User: The target is mycoredoxin, a small redox protein from Actinomycetota, and the binder is an antibody Fv.

Target: MADAPPVTVYWRPGCGFCSSLFRSLERSELDFDRVDIWQDEDAAAFVRSVANGNETVPTVQVGDVALVNPTGRDVLAALAEAS

Starting design: VH: QVQLQESGPGLVKPSETLSLTCTVSGGSISSGYHYWGWIRQPPGKGLEWIGSIYPGGRTNYNPSLKSRVTISVDTSKNQFSLKMNSMTAADTAVYYCARDLDKLSSPRVVVVNPAFEYWGQGTLVTVSS VL: QSALTQPPSVSGAPGQRVAISCTGSSANIGKYNFVHWYQQLPRTAPKLLIYGNDKRPSGVPDRFSGSQSGTSASLVITGLQPEDEADYFCQSKDYRLNAQVFGTGTKVTVL

Predicted structure:
């Protein structure tokens, strides 16, 4: 079952909510990419485009949708919806 | 099956405000989380996205039109609307309403790039004195 | 600039393969964006043909396929049929402008 949409977590150093989300997703054994928006201006612009102009993190992209400051459960639900 | 139908005046005088309504049938605007959009096409030309509204009131507008566009929802009539101020001849076009492909599970979910699956038949709006 | 560039026209005989390019920038075609394609028959509303770069909605024949590489996308029609004569538009989101953008459009003519 390798056809699941890609999952990308947009984060930055020092983000406590990001650390909590990483732990939750790792416990679920979900494969995901991490993108540090302080090191990638295109990623920061993407986050602003889905978060009402703010660089709110964590922001998670699951295929063609984005979730702003989600829980791990929110991410898994979005992944199930996209499959 | 969801169906969309545009309604409004076919003729608008320069400087006046265009007001169009999209009536949704075969489904409810309030029974899911979809982006609802307005797109226009000048005769013989390409498509231009005007803006979209998410049920909950969040809007996103084409920056080139943003200063004169408002999109709103009336859930009691199962309709969404477009108002565009200060019409000029360059605004003559077929106006379409549309709904994105995705049905989302939560208002916290944002569609990155709506794929418009359902379209109205379009309504020609001519701006002429 | 807020439009994606497409060739104005392409043509082919019945049964042949045609390809339509859609060229953008890193802000509107790339890692974080998906390209959609619409078919517009004369005097009708656009119809969603391909979404998410390469997926077909129910009812779209498998002779239509899409792909994306770098800052460009491509729609390929194999086994060209007379009813494929239409205008084709690509569409993405420019995340720096926070705006959906359409391509300039391509007229496919079946010879």
């Amino acid at each position: 079952m390798a056809d699941a949409p890609p999952v990308t977590v947009y984060w930055r150093p020092g983000c406590g909510f990001c650390s909590s989300l990483f732990r939750s997703l790792e416990r679920s054994e979900l494969d995901f990419d991490r993108v540090d928006i302080w090191q990638d201006e295109d990623a920061a612009a993407f986050v602003r485009s889905v978060a009402n102009g703010n660089e709110t993190v964590p922001t998670v992209q699951v295929g063609d949708v984005a979730l702003v400051n989600p829980t791990g459960r929110d991410v898994l639900a979005a992944l199930a919806e996209a499959s | 099956q969801v169906q969309l139908q545009e309604s409004g005046p076919g003729l608008v005088k320069p400087s006046e405000t265009l007001s169009l309504t999209c009536t949704v049938s075969g489904g409810s605007i309030s029974s899911g989380y979809h982006y609802w959009g307005w797109i226009r096409q000048p005769p013989g030309k390409g498509l231009e996205w005007i803006g979209s509204i998410y049920p909950g009131g969040r809007t996103n507008y084409n920056p080139s039109l943003k200063s004169r566009v408002t999109i709103s929802v009336d859930t009691s009539k199962n309709q969404f609307s477009l108002k565009m101020n200060s019409m000029t001849a360059a605004d003559t076009a077929v106006y379409y309403c549309a709904r994105d492909l995705d049905k989302l599970s939560s208002p916290r979910v944002v569609v990155v790039n709506p794929a418009f699956e359902y379209w109205g038949q379009g309504t020609l709006v001519t701006v002429s004195s | 600039q807020s439009a994606l560039t497409q060739p104005p026209s392409v043509s082919g005989a019945p049964g042949q393969r045609v390809a339509i390019s859609c060229t953008g920038s890193s802000a509107n075609i790339g890692k974080y964006n998906f390209v959609h394609w619409y078919q517009q028959l004369p005097r009708t509303a656009p119809k969603l043909l391909i979404y998410g770069n390469d997926k077909r909605p129910s009812g779209v024949p498998d002779r239509f396929s899409g792909s994306q590489s770098g800052t460009s996308a491509s729609l390929v029609i194999t086994g060209l049929q007379p009813e494929d004569e239409a205008d084709y538009f690509c569409q993405s989101k420019d995340y720096r402008l926070n705006a959906q953008v359409f391509g300039t459009g391509t007229k496919v003519t079946v010879l």

Where do they meet?

Advisor: The site spans a target helix carrying Asp42, Phe46, Ser49 and Val50, nearby Tyr10 and Asp40, and the stretch from Gln61 through the Asp64 loop to the strand ending at Val68. The VH CDR3 loop pairs its backbone with Asp64 and Ala66, while VL CDR1 and CDR3 cover the helix.

All structures and outcomes here are computed by a structural model, so they are plausible but untested. Numbering runs sequentially along each chain; binder residues are marked VH or VL, and unmarked ones are the target's.

User: How does the first round, VH Arg58Asn + VL Tyr32His, compare with that starting baseline?

Advisor: It is about level by the score, so the baseline stays. In CDR1, VL His32 hydrogen-bonds to Tyr10 and still rests against Phe46, but gives up the tyrosine's contacts with Asp40 and Asp42. In CDR2, VH Asn58 loses only a faint touch on Asn52. Gains and losses may cancel.

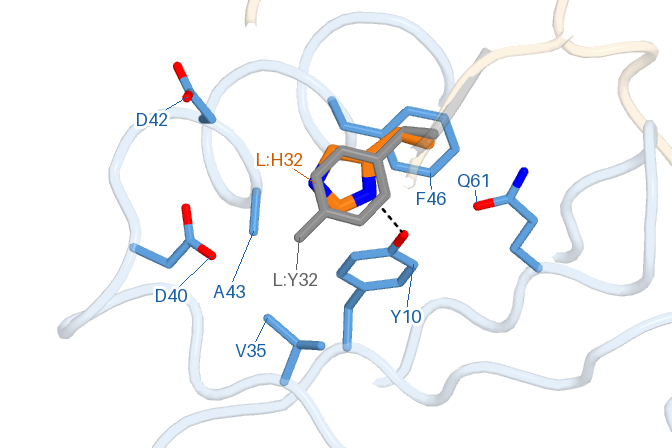
VL Tyr32His is shown with the old side chain gray, the new one orange, and target residues including Tyr10, Asp40 and Phe46 blue. Here and below, any dashes link polar atoms that lie close in one sampled model; the text follows the consensus of the predictions, so the two can differ.

User: What about VH Val110Phe + VH Val111Thr + VH Val112Leu + VL Tyr95Phe, all in the CDR3 loops?

Advisor: The set is computed to be roughly neutral and is not kept. VH Phe110 trades Val50 for Val68, VH Leu112 adds Gln61 and Ala66 to its packing around Phe46, and both preserve their backbone hydrogen bonds. VH Thr111 stays peripheral, and VL Phe95 covers the same helix residues without a hydroxyl. A salt bridge also appears between VH Lys103 and Asp64.

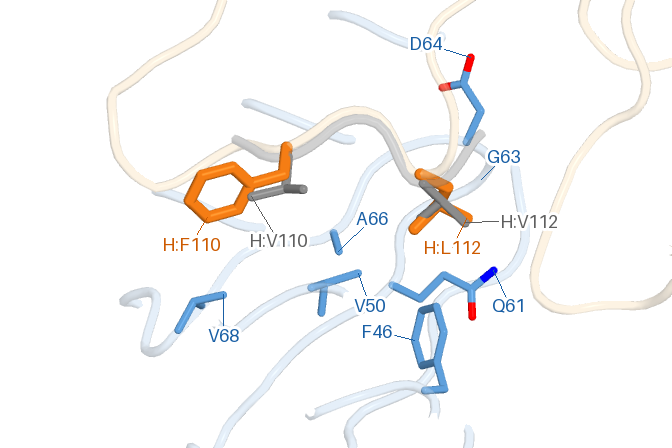
VH Val112Leu and VH Val110Phe are shown with target Phe46, Val50, Asp64 and Val68.

User: And VH Val111Gln + VL Lys93Arg?

Advisor: This pair is inferior by the score. VH Gln111 only grazes Asp64 and Val65, as valine does, while VL Arg93 in CDR3 gains a hydrogen bond to the Ser49 backbone. The contacts do not explain the decline.

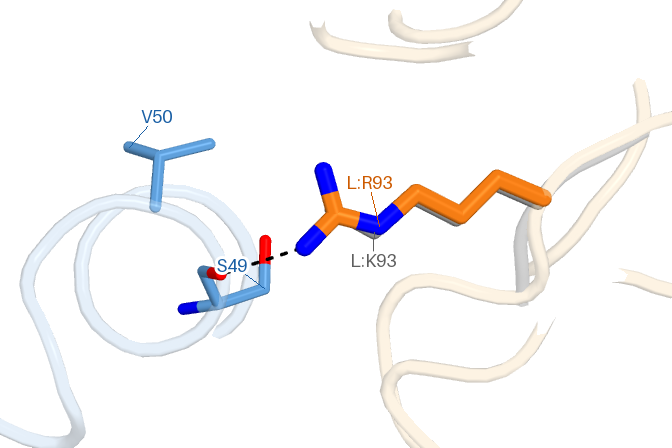
VL Lys93Arg is shown with target Ser49 and Val50.

User: What does VH Arg108Asn + VH Val111Ile do?

Advisor: It is computed to be favorable and becomes the baseline. VH Asn108 gives up a salt bridge with Asp74 and merely brushes Ala66 through Val68, while VH Ile111 remains at the margin. No new contact accounts for the gain. Isoleucine may suit the extended loop, but neither replacement can be credited alone.

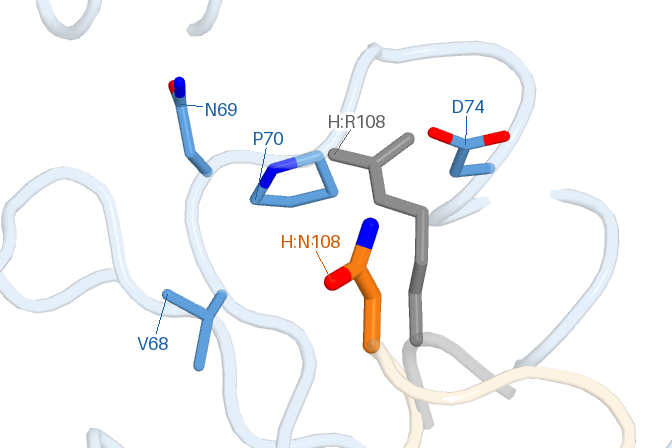
VH Arg108Asn is shown with target Val68 and Asp74.

User: How does VH Val110His + VL Tyr32Trp fare?

Advisor: By the score, it is inferior. VH His110 keeps the backbone bond to Ala66 but leaves Val50 without finding other packing. VL Trp32 adds a hydrogen bond to Tyr10 and contact with Asp42 and Ala43, where this baseline's tyrosine lies against just Tyr10 and Phe46. The wider coverage does not carry the pair.

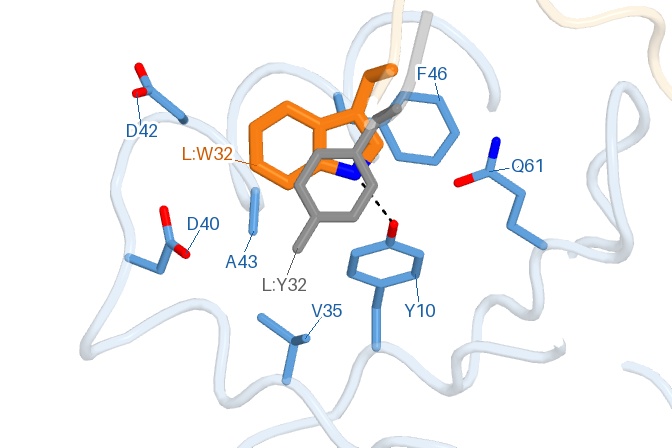
VL Tyr32Trp is shown with target Tyr10, Asp42, Ala43 and Phe46.

User: And VH Asn108Leu + VH Val110Tyr?

Advisor: That is computed to be unfavorable. VH Leu108 only skims the target, much like asparagine. VH Tyr110 holds the Ala66 backbone bond and shifts from Val50 to Val68, as phenylalanine does, so the shift alone is a poor explanation. The hydroxyl or a largely exposed leucine could be the cost.

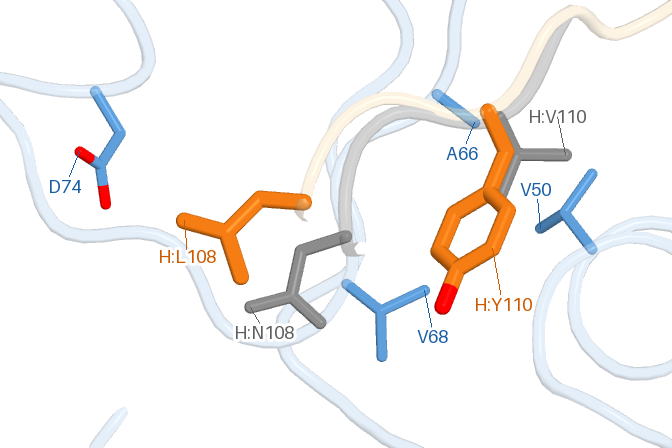
VH Val110Tyr and VH Asn108Leu are shown with target Val50, Ala66, Val68 and Asp74.

User: What happens with VH Asn108Asp + VL Tyr32Thr + VL Phe34Pro + VL Lys93Arg?

Advisor: The design is far inferior by the score. VL Thr32 leaves Tyr10 and Phe46 for Thr8 and a backbone bond to Gln61, and VL Tyr95 loses Ala45. VL Pro34 still meets Gly63 and Asp64, VL Arg93 now leans on Phe46, and VH Asp108 stays marginal. Threonine may be too small to cover this patch, and extra negative charge may suit an acidic site poorly.

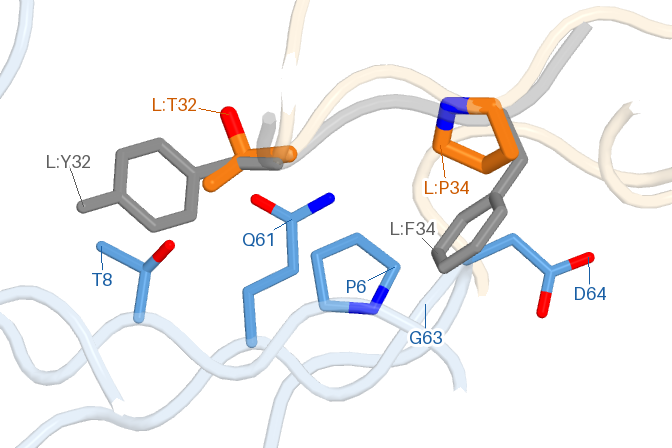
VL Tyr32Thr and VL Phe34Pro are shown with target Thr8, Gln61, Gly63 and Asp64, the old binder overlaid on the new pose.

User: How about VH Asn108Arg + VH Val110Tyr?

Advisor: It is inferior by the score. The restored VH Arg108 approaches Asp74 without recovering its salt bridge, and VH Tyr110 loses Val50, retaining only the backbone bond. Both pairs containing this tyrosine decline, which casts suspicion on it without isolating it.

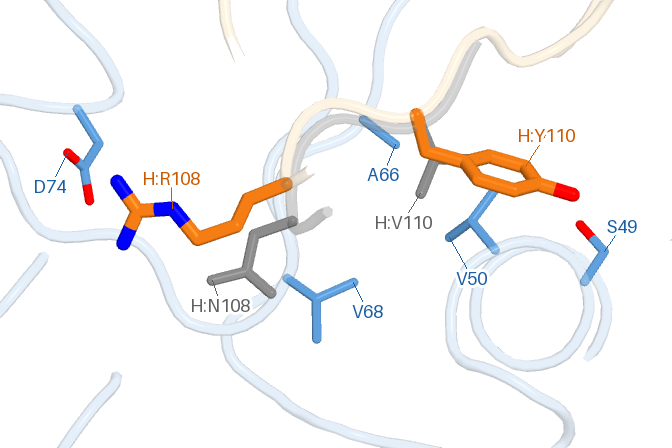
VH Val110Tyr and VH Asn108Arg are shown with target Val50, Ala66, Val68 and Asp74.

User: What comes of VH Asp102Asn + VH Val112Lys + VL Tyr32Trp + VL Asn98Leu?

Advisor: It is computed to be strongly unfavorable. No reliable arrangement of the complex emerges, so the new contacts are unknown. One suspect is VH Lys112, which puts a charge where valine nestles against the nonpolar Phe46 and Val65, though the other replacements may contribute.

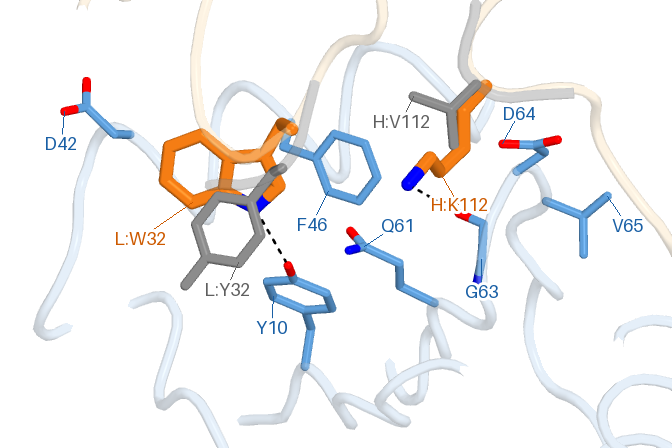
VH Val112Lys and VL Tyr32Trp are shown with target Tyr10, Phe46, Asp64 and Val65.

User: And VH Asp102Asn + VL Phe34Pro?

Advisor: The score is essentially unchanged, and the baseline stays. In CDR3, VH Asn102 removes a negative charge close to Asp64 but forms no lasting contact. VL Pro34 keeps Asp64 and loses Gly63. Relief of repulsion may offset the lost packing, or both may matter little.

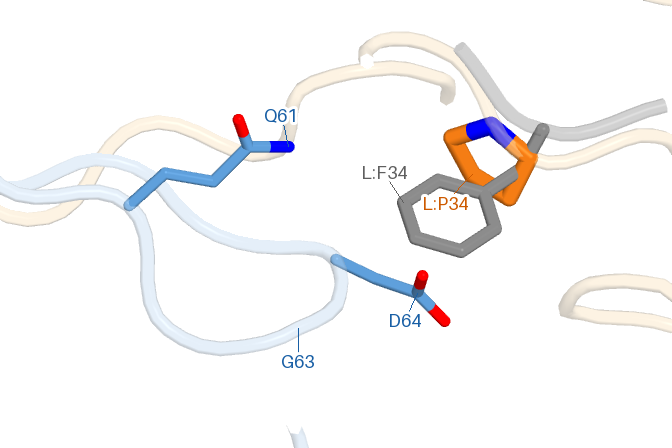
VL Phe34Pro is shown with target Gln61, Gly63 and Asp64.

User: What about VH Asp102Tyr + VH Asn108Thr + VH Val110Asn + VL Tyr32Trp?

Advisor: This set is computed to be unfavorable. VH Tyr102 hydrogen-bonds to Asp64, VL Trp32 again bonds to Tyr10, and VH Thr108 stays at the edge. VH Asn110 exchanges packing against Val50 for a hydrogen bond to its backbone. Polar groups must shed water to form such bonds, so these may not repay the lost nonpolar contact.

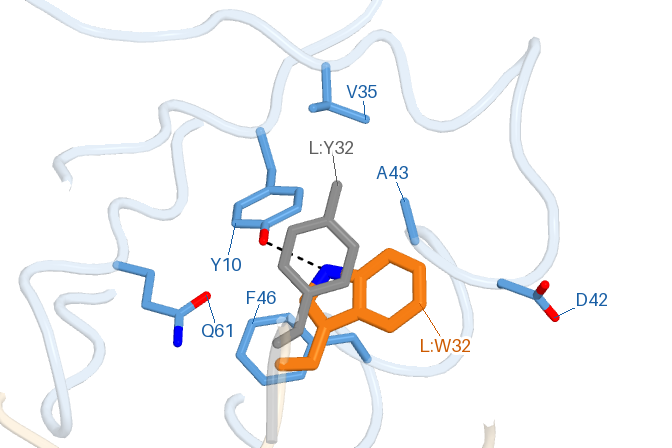
VL Tyr32Trp is shown with target Tyr10, Asp42, Ala43 and Phe46.

User: How does VH Gly56Ile + VL Tyr32Arg compare?

Advisor: It is superior by the score and becomes the baseline. VL Arg32 forms a salt bridge with Asp40, a hydrogen bond to Tyr10 and a backbone bond to Gln61, while lying against Ala43 and Phe46. Arginine's long stem and charged tip seem suited to a nonpolar patch with an acidic rim. VH Ile56 in CDR2 has no stable contact, though an indirect contribution is possible.

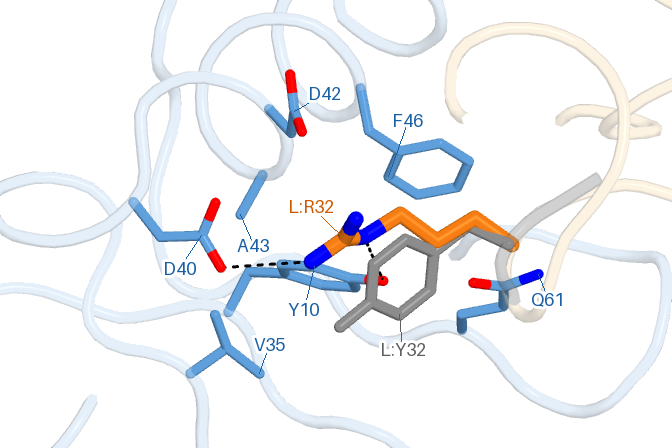
VL Tyr32Arg is shown with target Tyr10, Asp40, Ala43, Phe46 and Gln61.

User: And VH Val112His + VL Tyr95Val + VL Arg96Ser + VL Asn98Gly?

Advisor: By the score, that is far inferior. VL Ser96 loses the salt bridge with Asp42, VL Val95 no longer reaches that residue, and VL Gly98 lets go of Ser49. VL Phe34 also slips off Asp64. VH His112 keeps valine's contacts and adds Val50 and a hydrogen bond to Gln61, but brings a polar ring beside Phe46. Trimming VL CDR3 plausibly costs much of the hold on the helix.

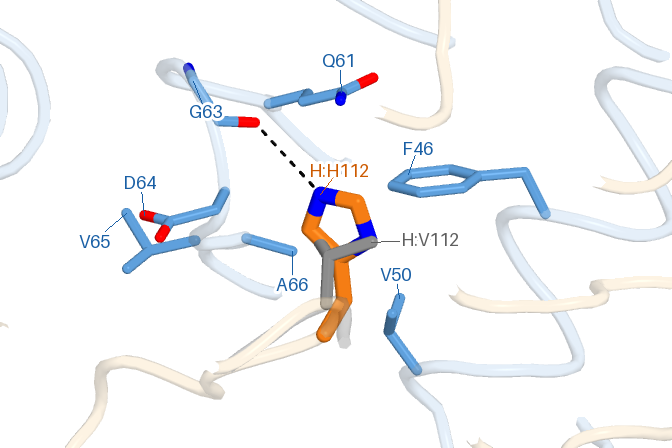
VH Val112His is shown with target Phe46, Val50, Gln61 and Asp64.

User: What does VL Arg32Tyr + VL Arg96Ser do?

Advisor: The pair is computed to be strongly unfavorable. The salt bridges to Asp40 and Asp42 both disappear, and VL Tyr32 does not reach Phe46. It hydrogen-bonds to Asp40, and VL Ser26 picks up Asp42, but neutral partners appear to be poor substitutes for the arginines.

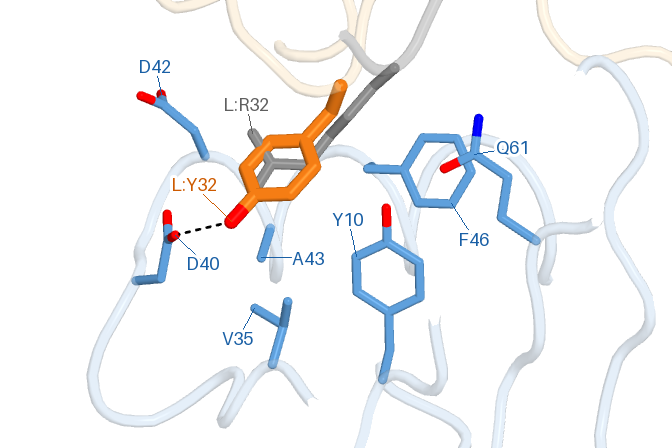
VL Arg32Tyr is shown with target Tyr10, Val35, Asp40 and Asp42.

User: How about VH Val109Tyr + VH Val110Leu + VH Val112His + VL Asn98Thr?

Advisor: This one is far inferior by the score. VH Tyr109 keeps Val65 and Leu67 and adds Ala78, VH Leu110 keeps Val50, and VL Thr98 keeps Ser49. VH His112 gains hydrogen bonds to Gln61 and the Gly63 backbone. Lost contacts cannot explain the fall. Every design with histidine or lysine at VH 112 drops sharply, which suggests a need for a nonpolar residue, although none tests it alone.

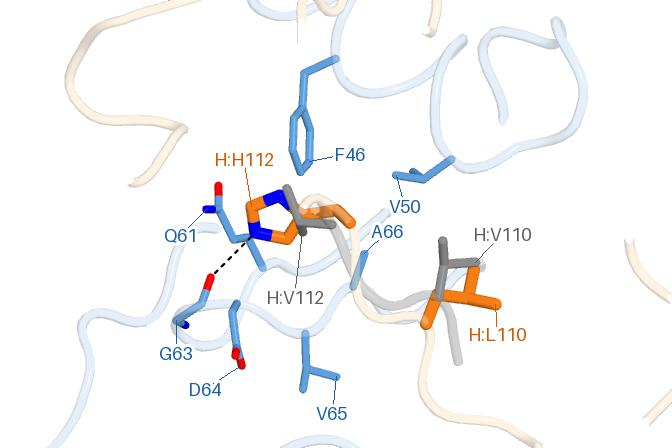
VH Val112His and VH Val110Leu are shown with target Phe46, Val50, Gln61 and Gly63.

User: And VH Ile111Val + VL Arg32Tyr?

Advisor: It is computed to be unfavorable. VH Val111 grazes the same residues as isoleucine. VL Tyr32 still covers Ala43 and Phe46 but lacks the Asp40 salt bridge and the bonds to Tyr10 and Gln61, the likelier cost. The decline is smaller than when VL Arg96Ser accompanies this tyrosine, hinting that the Asp42 bridge matters too.

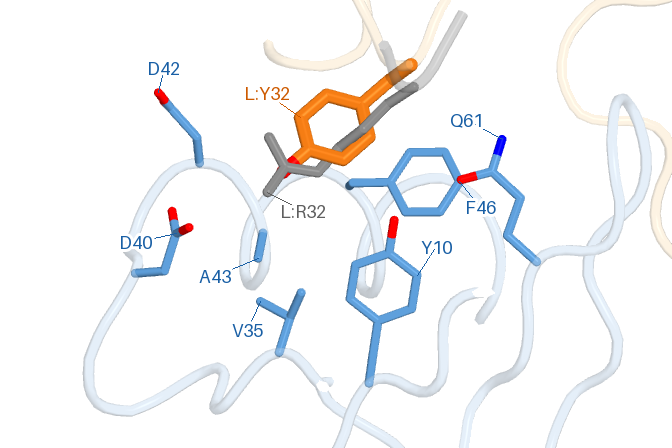
VL Arg32Tyr is shown with target Tyr10, Asp40, Phe46 and Gln61.

User: What happens with VH Asp102Lys + VH Val110Phe + VL Ile29Phe + VL Asn98Arg?

Advisor: The set is superior by the score and is carried forward. VH Lys102 turns a like-charge encounter with Asp64 into a salt bridge. VH Phe110 moves from Val50 to Val68, keeping the Ala66 backbone bond. VL Arg98 still rests on Ser49, VL Phe29 in CDR1 has no persistent contact, and the backbone bond to Gln61 passes from VL Arg32 to VL Lys31. The charge reversal is a plausible cause, but it is not isolated.

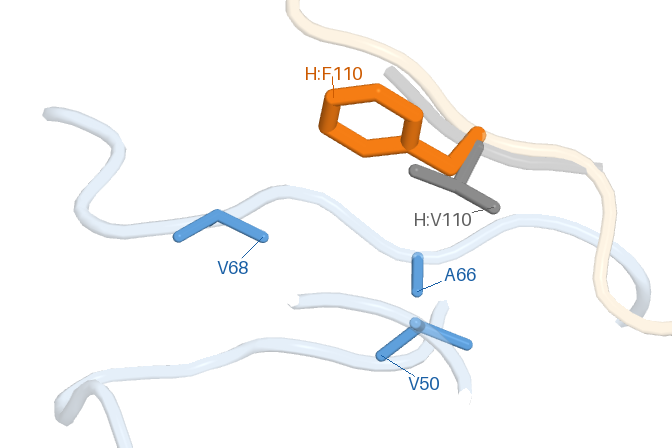
VH Val110Phe is shown with target Val50, Ala66 and Val68.

User: Which design is best overall?

Advisor: That last baseline, which is far superior to the start by the score and has a confidently predicted interface. It carries VH Gly56Ile + VH Asp102Lys + VH Arg108Asn + VH Val110Phe + VH Val111Ile + VL Ile29Phe + VL Tyr32Arg + VL Asn98Arg.

Final design: VH: QVQLQESGPGLVKPSETLSLTCTVSGGSISSGYHYWGWIRQPPGKGLEWIGSIYPIGRTNYNPSLKSRVTISVDTSKNQFSLKMNSMTAADTAVYYCARDLKKLSSPNVFIVNPAFEYWGQGTLVTVSS VL: QSALTQPPSVSGAPGQRVAISCTGSSANFGKRNFVHWYQQLPRTAPKLLIYGNDKRPSGVPDRFSGSQSGTSASLVITGLQPEDEADYFCQSKDYRLRAQVFGTGTKVTVL

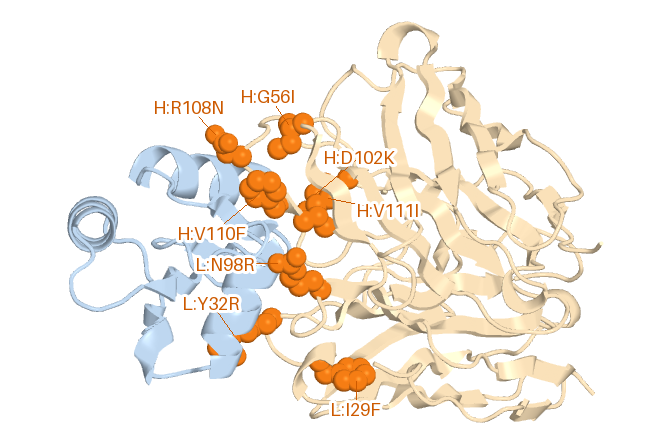
The whole final complex is shown with the target pale blue, the binder pale orange, and side chains that differ from the start as orange spheres.

User: So what does this target want from a binder?

Advisor: The predictions favor positive charges facing the site's aspartates: VL Arg32 at Asp40, VL Arg96 at Asp42 and VH Lys102 at Asp64. The bridge to Asp74 appears dispensable.

They also favor a nonpolar VH CDR3 stretch paired with the backbone of Asp64 and Ala66, with valine or phenylalanine at VH 110 and valine, or perhaps leucine, at VH 112. An aromatic ring at VL 95 completes the cover over Phe46.

They disfavor histidine or lysine at VH 112, histidine, asparagine or tyrosine at VH 110, and short side chains at VL 32, 95 and 96. Extra hydrogen bonds do not reliably help. Since every round combines replacements, these preferences for single positions remain inferences.